Researcher: The target is a bacterial F5/8 type C domain-containing protein: MKNQSDRNKLSTSVASALFMATAALFTACGGGGDDSTGGDSGSGEAAAGTSGGQMVLTTEIPPQKIEGTPKAIKVPVLEPAPQEAPKLAVADGTVLLSKGKPVTSSDDFPIIGEVDLITDGDKDAGEGYFVELMDGMQWVQIDLEASADVAAIWIWHFHSQARAYHDVVVQVSDDPEFAEGVTTLFNNDYDASSDFGKGDDKPYVETRFGKLIDAKGTKGRYVRLYSGGNTSNSANHYIEVEVYGKPSA

The starting binder is a nanobody, numbered sequentially along its chain: DVQLVESGGGLVHPGGSLRLSCAASGRTFSILGMGWFRQAPGKDREFVAAIRWEDGKTYYADSVQGRFTISRDNDKNSVYLQMNSLKPEDTAVYYCAAKVPLELWKLARGGLYWGRGTQVTVSS

Backbone model:
Amino acid sequence: MKNQSDRNKLSTSVASALFMATAALFTACGGGGDDSTGGDSGSGEAAAGTSGGQMVLTTEIPPQKIEGTPKAIKVPVLEPAPQEAPKLAVADGTVLLSKGKPVTSSDDFPIIGEVDLITDGDKDAGEGYFVELMDGMQWVQIDLEASADVAAIWIWHFHSQARAYHDVVVQVSDDPEFAEGVTTLFNNDYDASSDFGKGDDKPYVETRFGKLIDAKGTKGRYVRLYSGGNTSNSANHYIEVEVYGKPSA
Amino acid sequence: DVQLVESGGGLVHPGGSLRLSCAASGRTFSILGMGWFRQAPGKDREFVAAIRWEDGKTYYADSVQGRFTISRDNDKNSVYLQMNSLKPEDTAVYYCAAKVPLELWKLARGGLYWGRGTQVTVSS
């Protein structure tokens, strides 16, 4: 695990946005009336395909919410910002596996929120809907509760302010300690500052569309996600992670 | 519902020390932890230090590790930040925060109750 001490970036902190947000006096009117925003297709269930073939994975895309003044992102080899939701063909019968599943983390006391938000199915980017983890390299781990053939992993970090997260590494294993049988699906450590070495994937801008990773049917029970701060500060955030696949025996 | 009152801010020379205090008052309920954030002019608010209430475990941002010490008084629902070896870069408004259980968090901003802040200025 990488030490927290080596990020020396100017930051635009999520904490500022959080301080400005009005405490929601919860009126219990959640979910009502906002389905028409953003042109999103239905829920994140894999609802296409009627044969033994493939289908295009879809999910609810959260509404755009931009806070603060955008800042230029200065990261080598940055992906172009997406203009639409990513598309991925997956096997028929692929379902959302991660909703309501247990989450653990290298941070045993998240500064803001809690790790259970990562799999609660709520992709709202507002205050009270994300978790903030400590500075430096941190991980979260989703226990799918059974081994599965993992088709895709869809990640929403905090995206209400322009930023890119550093050293994003995504892994799958049947080992809860990630010591054996580990498959790395994504690694965008462009400067070899993580313990995983330099990866072949690119840094990407956080948007409401999330980051969709093709997991290629990799078998595993646990999904572990790393990040090492972001272009705005040294902290780590998640709004939601969706894991799609088919249960294995 | 929870009110947080900070004190102890002020002007100090580089290399000096200050001690911040914060007391939580209002409705009595479980606080999971307390801590400090700071915001310098033109910058985002950033985490400084926190202490978990159940066992007293402490957490520090890298920028203050070894210079700042957080402590608590459970009986008074109070937290203290001893700031030593202060640098001009430590100049900011320091905010106290209290973390609450999940079921109360829709009432708090991001799961935290916030104080009004206290100014710390490190200048020659």
């Amino acid at each position: 695990m990488k030490n927290q001490s080596d990020r020396n970036k100017l930051s635009t902190s999520v904490a500022s946005a959080l301080f400005m947000a009005t405490a929601a006096l919860f009126t219990a009117c959640g979910g009502g009336g906002d389905d028409s925003t953003g042109g999103d297709s239905g829920s994140g269930e894999a609802a296409a395909g009627t044969s033994g073939g493939q289908m295009v994975l879809t999910t609810e895309i959260p509404p755009q919410k931009i806070e603060g003044t955008p800042k230029a992102i200065k990261v080598p080899v940055l992906e172009p910002a997406p203009q639409e939701a990513p598309k991925l063909a997956v096997a028929d019968g692929t379902v959302l596996l991660s909703k309501g599943k247990p989450v653990t983390s290298s941070d045993d006391f998240p500064i803001i929120g809690e790790v259970d938000l990562i799999t609660d199915g709520d992709k709202d980017a507002g205050e009270g809907y994300f978790v903030e983890l400590m500075d430096g390299m941190q991980w979260v781990q989703i226990d799918l509760e059974a081994s599965a053939d993992v088709a895709a992993i869809w990640i929403w970090h905090f995206h209400s302010q322009a930023r890119a997260y550093h050293d994003v590494v995504v892994q799958v294993s049947d080992d809860p300690e990630f010591a054996e049988g580990v498959t790395t699906l994504f690694n965008n450590d462009y400067d070899a500052s993580s313990d995983f070495g330099k990866g072949d994937d690119k840094p990407y801008v956080e948007t409401r569309f999330g980051k969709l990773i093709d997991a290629k049917g990799t078998k595993g029970r646990y999904v572990r996600l790393y990040s090492g701060g972001n272009t705005s500060n040294s902290a780590n955030h998640y709004i939601e992670v969706e894991v799609y696949g088919k249960p294995s025996a | 519902d929870v009110q947080l009152v900070e004190s102890g801010g002020g002007l100090v020379h580089p290399g000096g020390s200050l001690r911040l205090s914060c007391a939580a008052s209002g409705r009595t309920f479980s606080i999971l932890g307390m801590g400090w954030f700071r915001q310098a002019p033109g910058k985002d608010r950033e985490f400084v230090a926190a202490i978990r209430w159940e066992d007293g475990k402490t957490y520090y941002a890298d920028s203050v590790q070894g210079r700042f010490t957080i402590s608590r008084d459970n009986d008074k629902n109070s937290v203290y930040l001893q700031m030593n070896s202060l640098k001009p870069e430590d100049t900011a408004v320091y905010y106290c925060a209290a973390k609450v259980p999940l079921e109360l968090w829709k009432l708090a901003r991001g799961g935290l109750y916030w104080g009004r802040g206290t100014q710390v200025t490190v200048s020659s």

Modeller: The structures and outcomes here are computed by a structural model and have not been verified by measurement.

Researcher: In the first trial, what happens to affinity when Arg52Pro is introduced into the binder?

Modeller: Predicted affinity falls steeply, and the starting design remains the incumbent. Arg52, in CDR2, forms a salt bridge with the target's Asp108 and rests against its Phe109. Proline has neither the charge nor the reach for this, and the variant has no reliable pose.

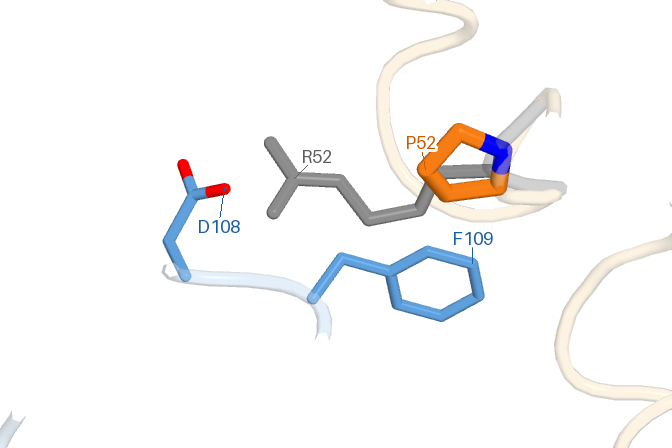
Arg52Pro laid onto the earlier pose, with the old side chain gray, the new one orange, and target residues Asp108 and Phe109 blue. The close-ups each come from a single predicted structure, whose polar contacts are dashed; the text counts only contacts that most of the models share.

Researcher: What's the effect of Gly110Lys on binding?

Modeller: Neutral, as predicted, so the incumbent stays. Gly110, in CDR3, makes a backbone hydrogen bond with the target's Gly113. With lysine the pose shifts, that bond goes, and the new side chain only grazes the target's Glu127. The bond appears dispensable, or else the shift compensates for it.

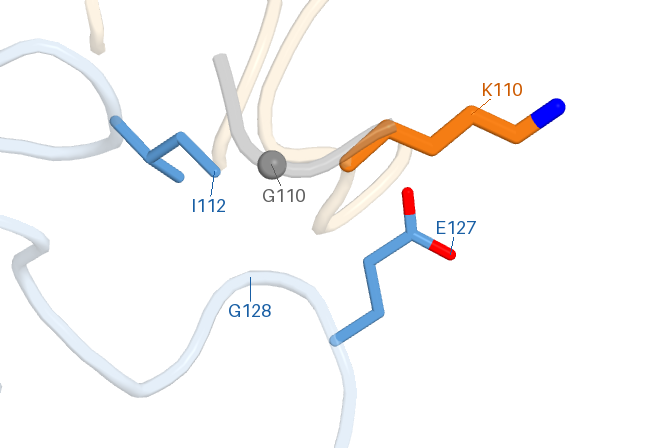
Gly110Lys, shown with target residues Ile112, Glu127 and Gly128.

Researcher: Does Arg52Leu help or hurt?

Modeller: It hurts predicted binding badly, leaving no dependable pose. Leucine is easier on a backbone than proline and could in principle pack against the target's Phe109, but it cannot pair with Asp108. That points to the lost salt bridge as a problem the two swaps share.

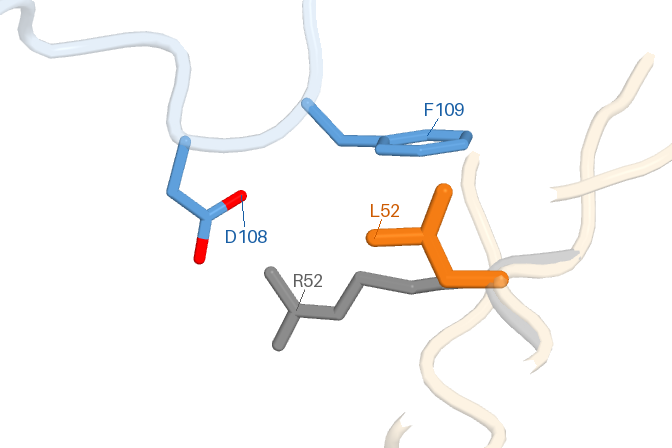
Arg52Leu laid onto the earlier pose, beside target residues Asp108 and Phe109.

Researcher: What happens to affinity with Tyr59Trp?

Modeller: Predicted affinity falls. Tyr59, in CDR2, hydrogen-bonds to the target's Asp108 while packing against Phe109 and Met134. Tryptophan keeps both packing partners, and in the shifted pose the binder's Leu32 also settles against Phe109. But the hydrogen bond is gone, which suggests that tyrosine's hydroxyl matters along with its ring.

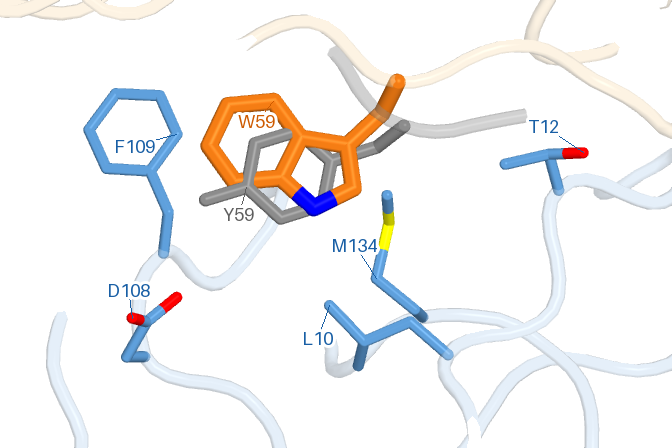
Tyr59Trp, shown with target residues including Asp108, Phe109 and Met134.

Researcher: What's the effect of Gly33Thr?

Modeller: Negative, and strongly so in the prediction. Gly33, in CDR1, only brushes the target's Phe109, yet with threonine the model cannot place the binder confidently. So slight a contact doesn't explain the loss. There may be no room for a branched side chain, or the backbone may need glycine's freedom.

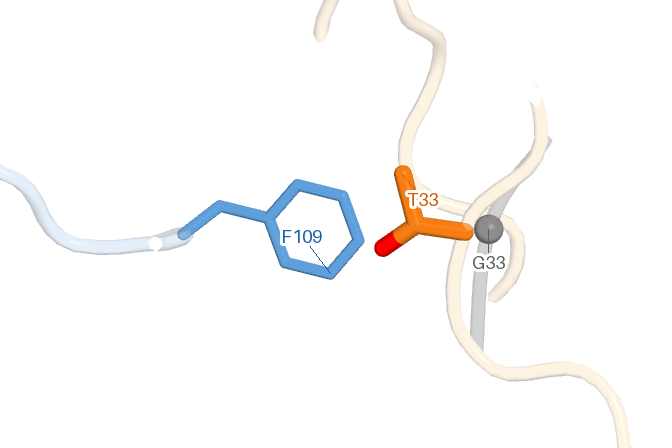
Gly33Thr laid onto the earlier pose, next to the target's Phe109.

Researcher: Does pairing Tyr59Val with Arg109Thr help or hurt?

Modeller: It is predicted to hurt a great deal, and no trustworthy pose emerges. Valine lacks the hydroxyl and ring that Tyr59 offers to the target's Asp108, Phe109 and Met134. The binder's Arg109, in CDR3, makes only glancing contact with the target's Glu127. Position 59 is the more obvious suspect, but this trial cannot separate the two.

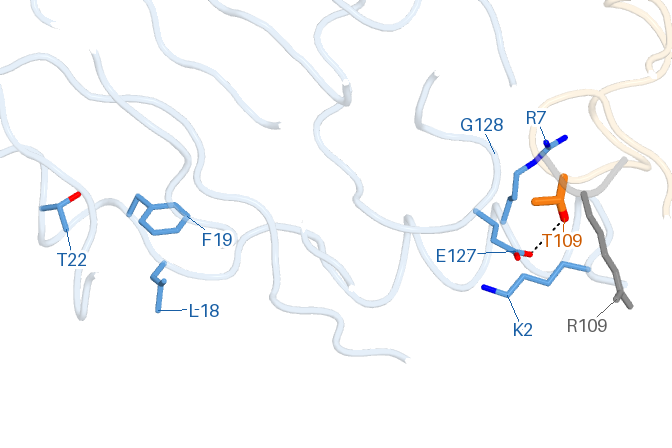
Arg109Thr, shown with target residues including Glu127 and Gly128.

Researcher: What happens to affinity when Lys99Glu and Leu112Ile go in together?

Modeller: Computed affinity drops sharply, with no convincing pose. Both sit in CDR3. Lys99 lies against the target's Phe109 and hydrogen-bonds to the backbone of its Pro110 and Gly113, while Leu112 packs against the target's Ile112. Glutamate cannot donate hydrogen bonds to backbone carbonyls as lysine can, and it brings negative charge to an acidic region. That is a plausible cause, though the isoleucine may contribute.

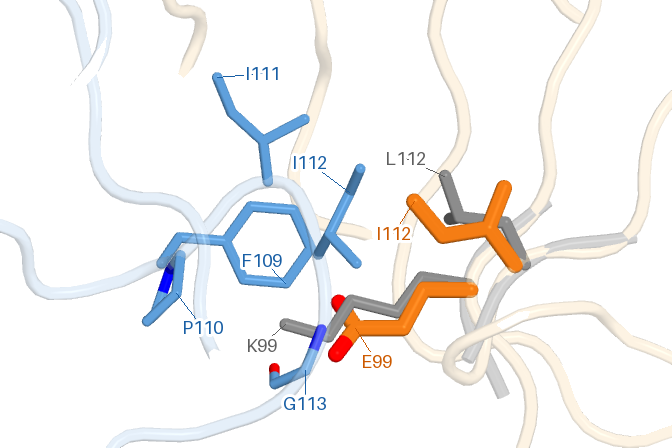
Lys99Glu and Leu112Ile laid onto the earlier pose, with the target stretch from Phe109 to Gly113.

Researcher: What's the effect of Leu32Phe?

Modeller: Negative, by the prediction. Leu32, in CDR1, only skims the target's Phe109, and phenylalanine makes no closer contact. The pose shifts and the binder's Trp105 gains packing against the target's Glu114, so the contacts give no clear reason for the decline.

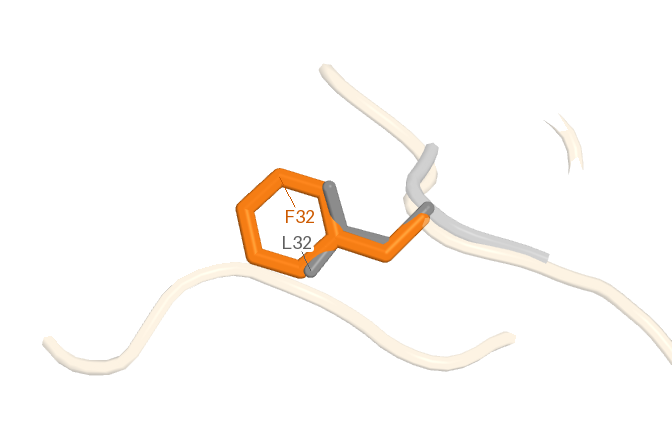
Leu32Phe with the old binder laid onto the new pose, where no target residue is near enough to draw.

Researcher: Does Leu102Lys with Leu104Asn help or hurt?

Modeller: It helps predicted binding, and this variant becomes the incumbent. In CDR3, Leu102 rests against the target's Glu114, a greasy side chain beside an acid. Lys102 instead forms a salt bridge with the target's Asp116, and as the pose shifts, the binder's Trp105 takes up packing on Glu114. Position 104 has no lasting target contact with either residue. The new charge pair is the likeliest explanation, although the swaps arrive together.

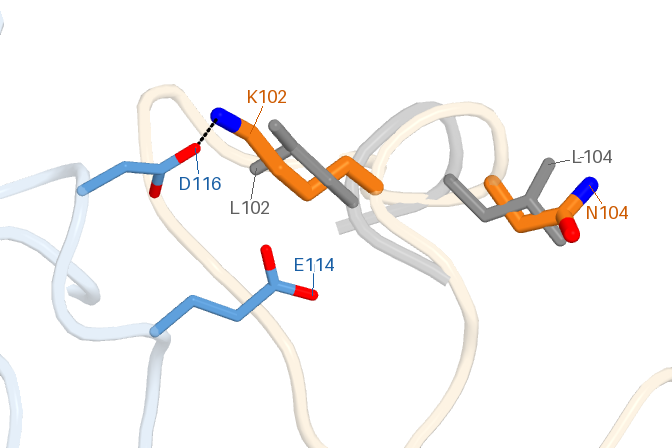
Leu102Lys and Leu104Asn, shown with target residues Glu114 and Asp116.

Researcher: What happens to affinity when Asn104Leu and Ala108Val are introduced into that incumbent?

Modeller: Predicted affinity holds about steady, so neither is carried forward. The pose shifts, position 104 still has no regular partner, and valine loses the faint contact that the binder's Ala108, also in CDR3, makes with the target's Tyr129. Restoring leucine at no evident cost supports Lys102 as the source of the previous gain, though the valine clouds the comparison.

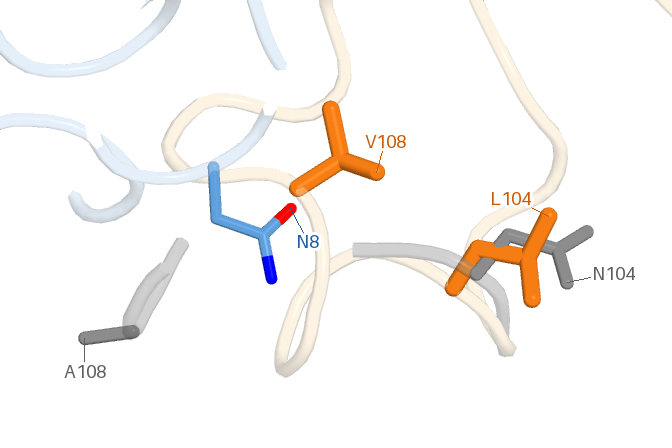
Ala108Val and Asn104Leu with the old binder laid onto the new pose, near the target's Asn8.

Researcher: What's the effect of Arg52Tyr?

Modeller: Negative, with a large predicted loss and no reliable pose. Tyrosine could offer a ring to the target's Phe109 and a hydroxyl to Asp108, but it has no positive charge. Proline, leucine and tyrosine differ widely in shape and all fare very poorly, so arginine's combination of charge and reach seems to be what counts.

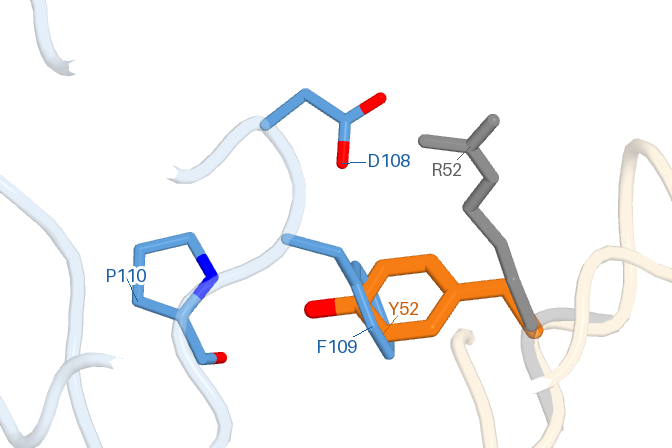
Arg52Tyr laid onto the earlier pose, beside target residues Asp108, Phe109 and Pro110.

Researcher: Does combining Lys102Thr and Arg109Glu help or hurt?

Modeller: It hurts severely in the prediction, and the binder can no longer be placed with confidence. Threonine gives up Lys102's salt bridge to the target's Asp116. The binder's Arg109 is also well engaged in this incumbent. It forms a salt bridge with the target's Asp120, packs against Leu117, Asp122, Gly128 and Tyr129, and hydrogen-bonds to the backbone of Asp122, Tyr129 and Ile239. Glutamate would probably be repelled among those acids. Either swap, or both, could be responsible.

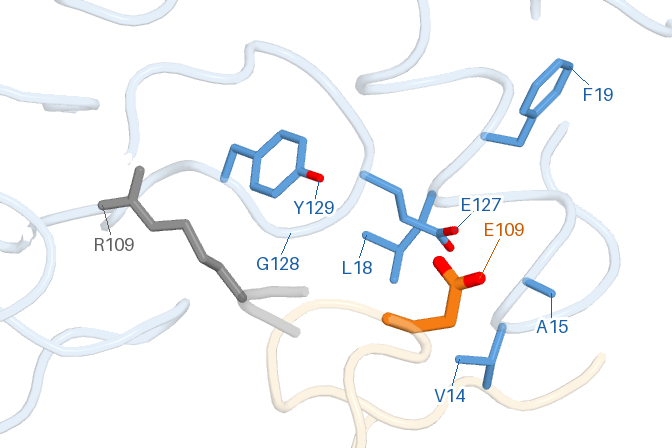
Arg109Glu laid onto the earlier pose, with target residues including Glu127, Gly128 and Tyr129.

Researcher: What happens to affinity with Leu107Pro?

Modeller: Predicted affinity rises, making this the new incumbent. Neither leucine nor proline keeps a steady contact with the target at this CDR3 position, so direct contacts don't account for it. The pose does shift, and proline may restrain the loop in a shape that suits its neighbours.

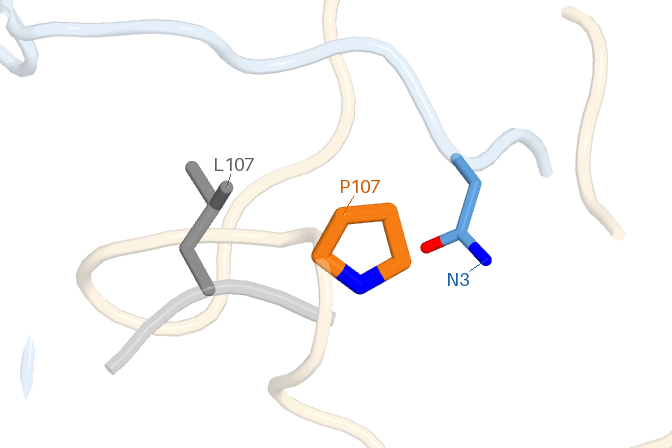
Leu107Pro with the old binder laid onto the new pose, near the target's Asn3.

Researcher: What does Leu32Trp do to binding?

Modeller: Negative is the prediction. Leucine's light touch on the target's Phe109 gives way to tryptophan packing against Glu114, in a shifted pose. As with phenylalanine, a large ring is no improvement here, perhaps because accommodating it disturbs the fit elsewhere.

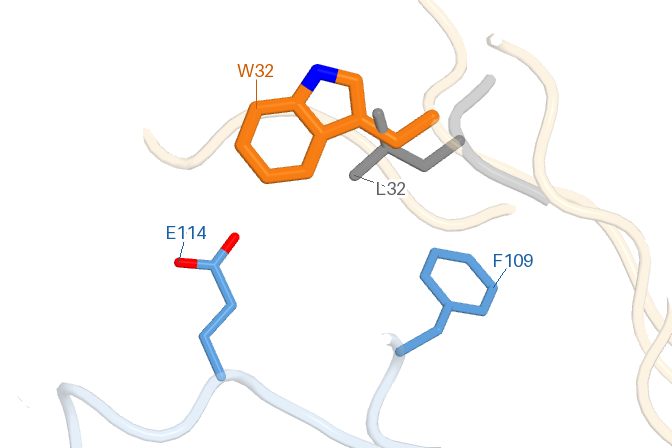
Leu32Trp, shown with target residues Phe109 and Glu114.

Researcher: Does Leu112Pro help or hurt?

Modeller: It helps predicted binding and is carried forward into a new incumbent. The binder's Leu112 packs against the target's Ile112, whereas proline contacts both Ile111 and Ile112. As the pose shifts, the binder's Lys99 gains packing on Ile111 and a salt bridge to the target's Glu114. The framework's Trp114 reaches the target's Ile112, while its Phe47 loses touch with Ile111. The compact ring probably lets the binder seat more snugly around the two isoleucines.

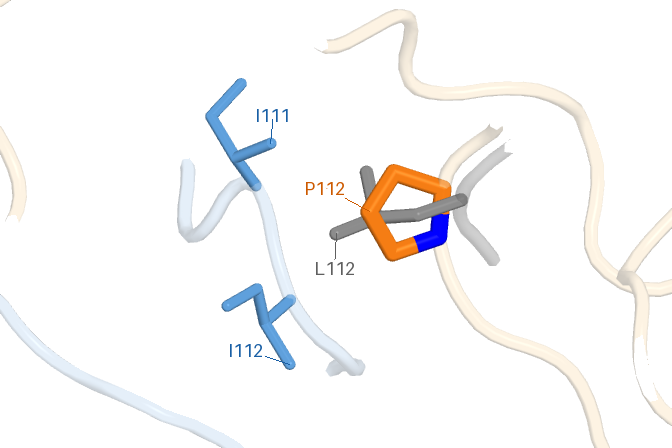
Leu112Pro, shown with target residues Ile111 and Ile112.

Researcher: What happens to affinity when Leu32Ala is introduced?

Modeller: Predicted affinity falls. In this incumbent Leu32 packs properly against the target's Phe109, which alanine scarcely reaches. A new hydrogen bond from the binder's Trp114 to the target's Glu127 does not make up the difference. With both larger and smaller residues faring worse, leucine appears well sized for the spot.

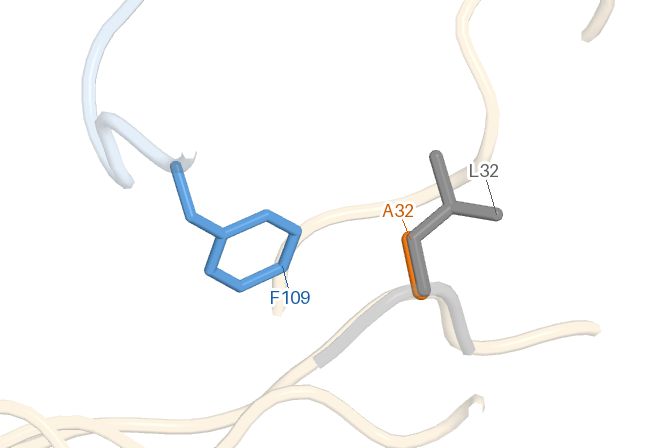
Leu32Ala, shown beside the target's Phe109.

Researcher: Which design comes out best overall?

Modeller: The one carrying Leu102Lys, Leu104Asn, Leu107Pro and Leu112Pro, all in CDR3. It is predicted to bind far better than the start, with a confidently modelled interface. Its sequence is: DVQLVESGGGLVHPGGSLRLSCAASGRTFSILGMGWFRQAPGKDREFVAAIRWEDGKTYYADSVQGRFTISRDNDKNSVYLQMNSLKPEDTAVYYCAAKVPKENWKPARGGPYWGRGTQVTVSS

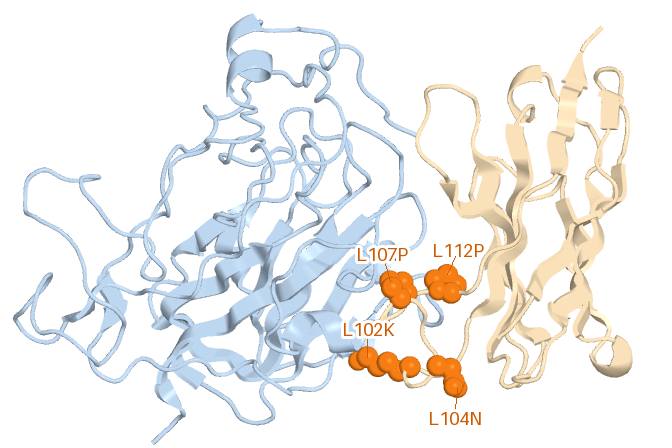
The whole final complex, with the target pale blue, the binder pale orange, and side chains that differ from the start as orange spheres.

Researcher: So what does this target want from a binder?

Modeller: The predictions favor positive charges facing the target's acids, arranged around a hydrophobic centre of Phe109, Ile111 and Ile112. The target's Asp108 is met by the binder's Arg52 and Lys57 and by the hydroxyl of Tyr59. The target's Glu114 pairs with Lys99, which also hydrogen-bonds to the target's backbone, and its Asp116 pairs with Lys102.

For packing, they favor a medium aliphatic side chain at binder position 32, glycine at 33 and tyrosine at 59, all near the target's Phe109. Proline at 112 covers the target's isoleucines alongside the binder's Phe37, Ala50 and Trp114, while Trp105 lies over the target's Gly113, Glu114 and Leu117. Proline is also favored at 107, probably for loop shape, and position 104 seems tolerant.

They argue against uncharged replacements for Arg52, large rings or alanine at 32, threonine at 33 and tryptophan at 59. Acids at binder positions 99 and 109 also look unfavorable, though each appears only alongside another swap.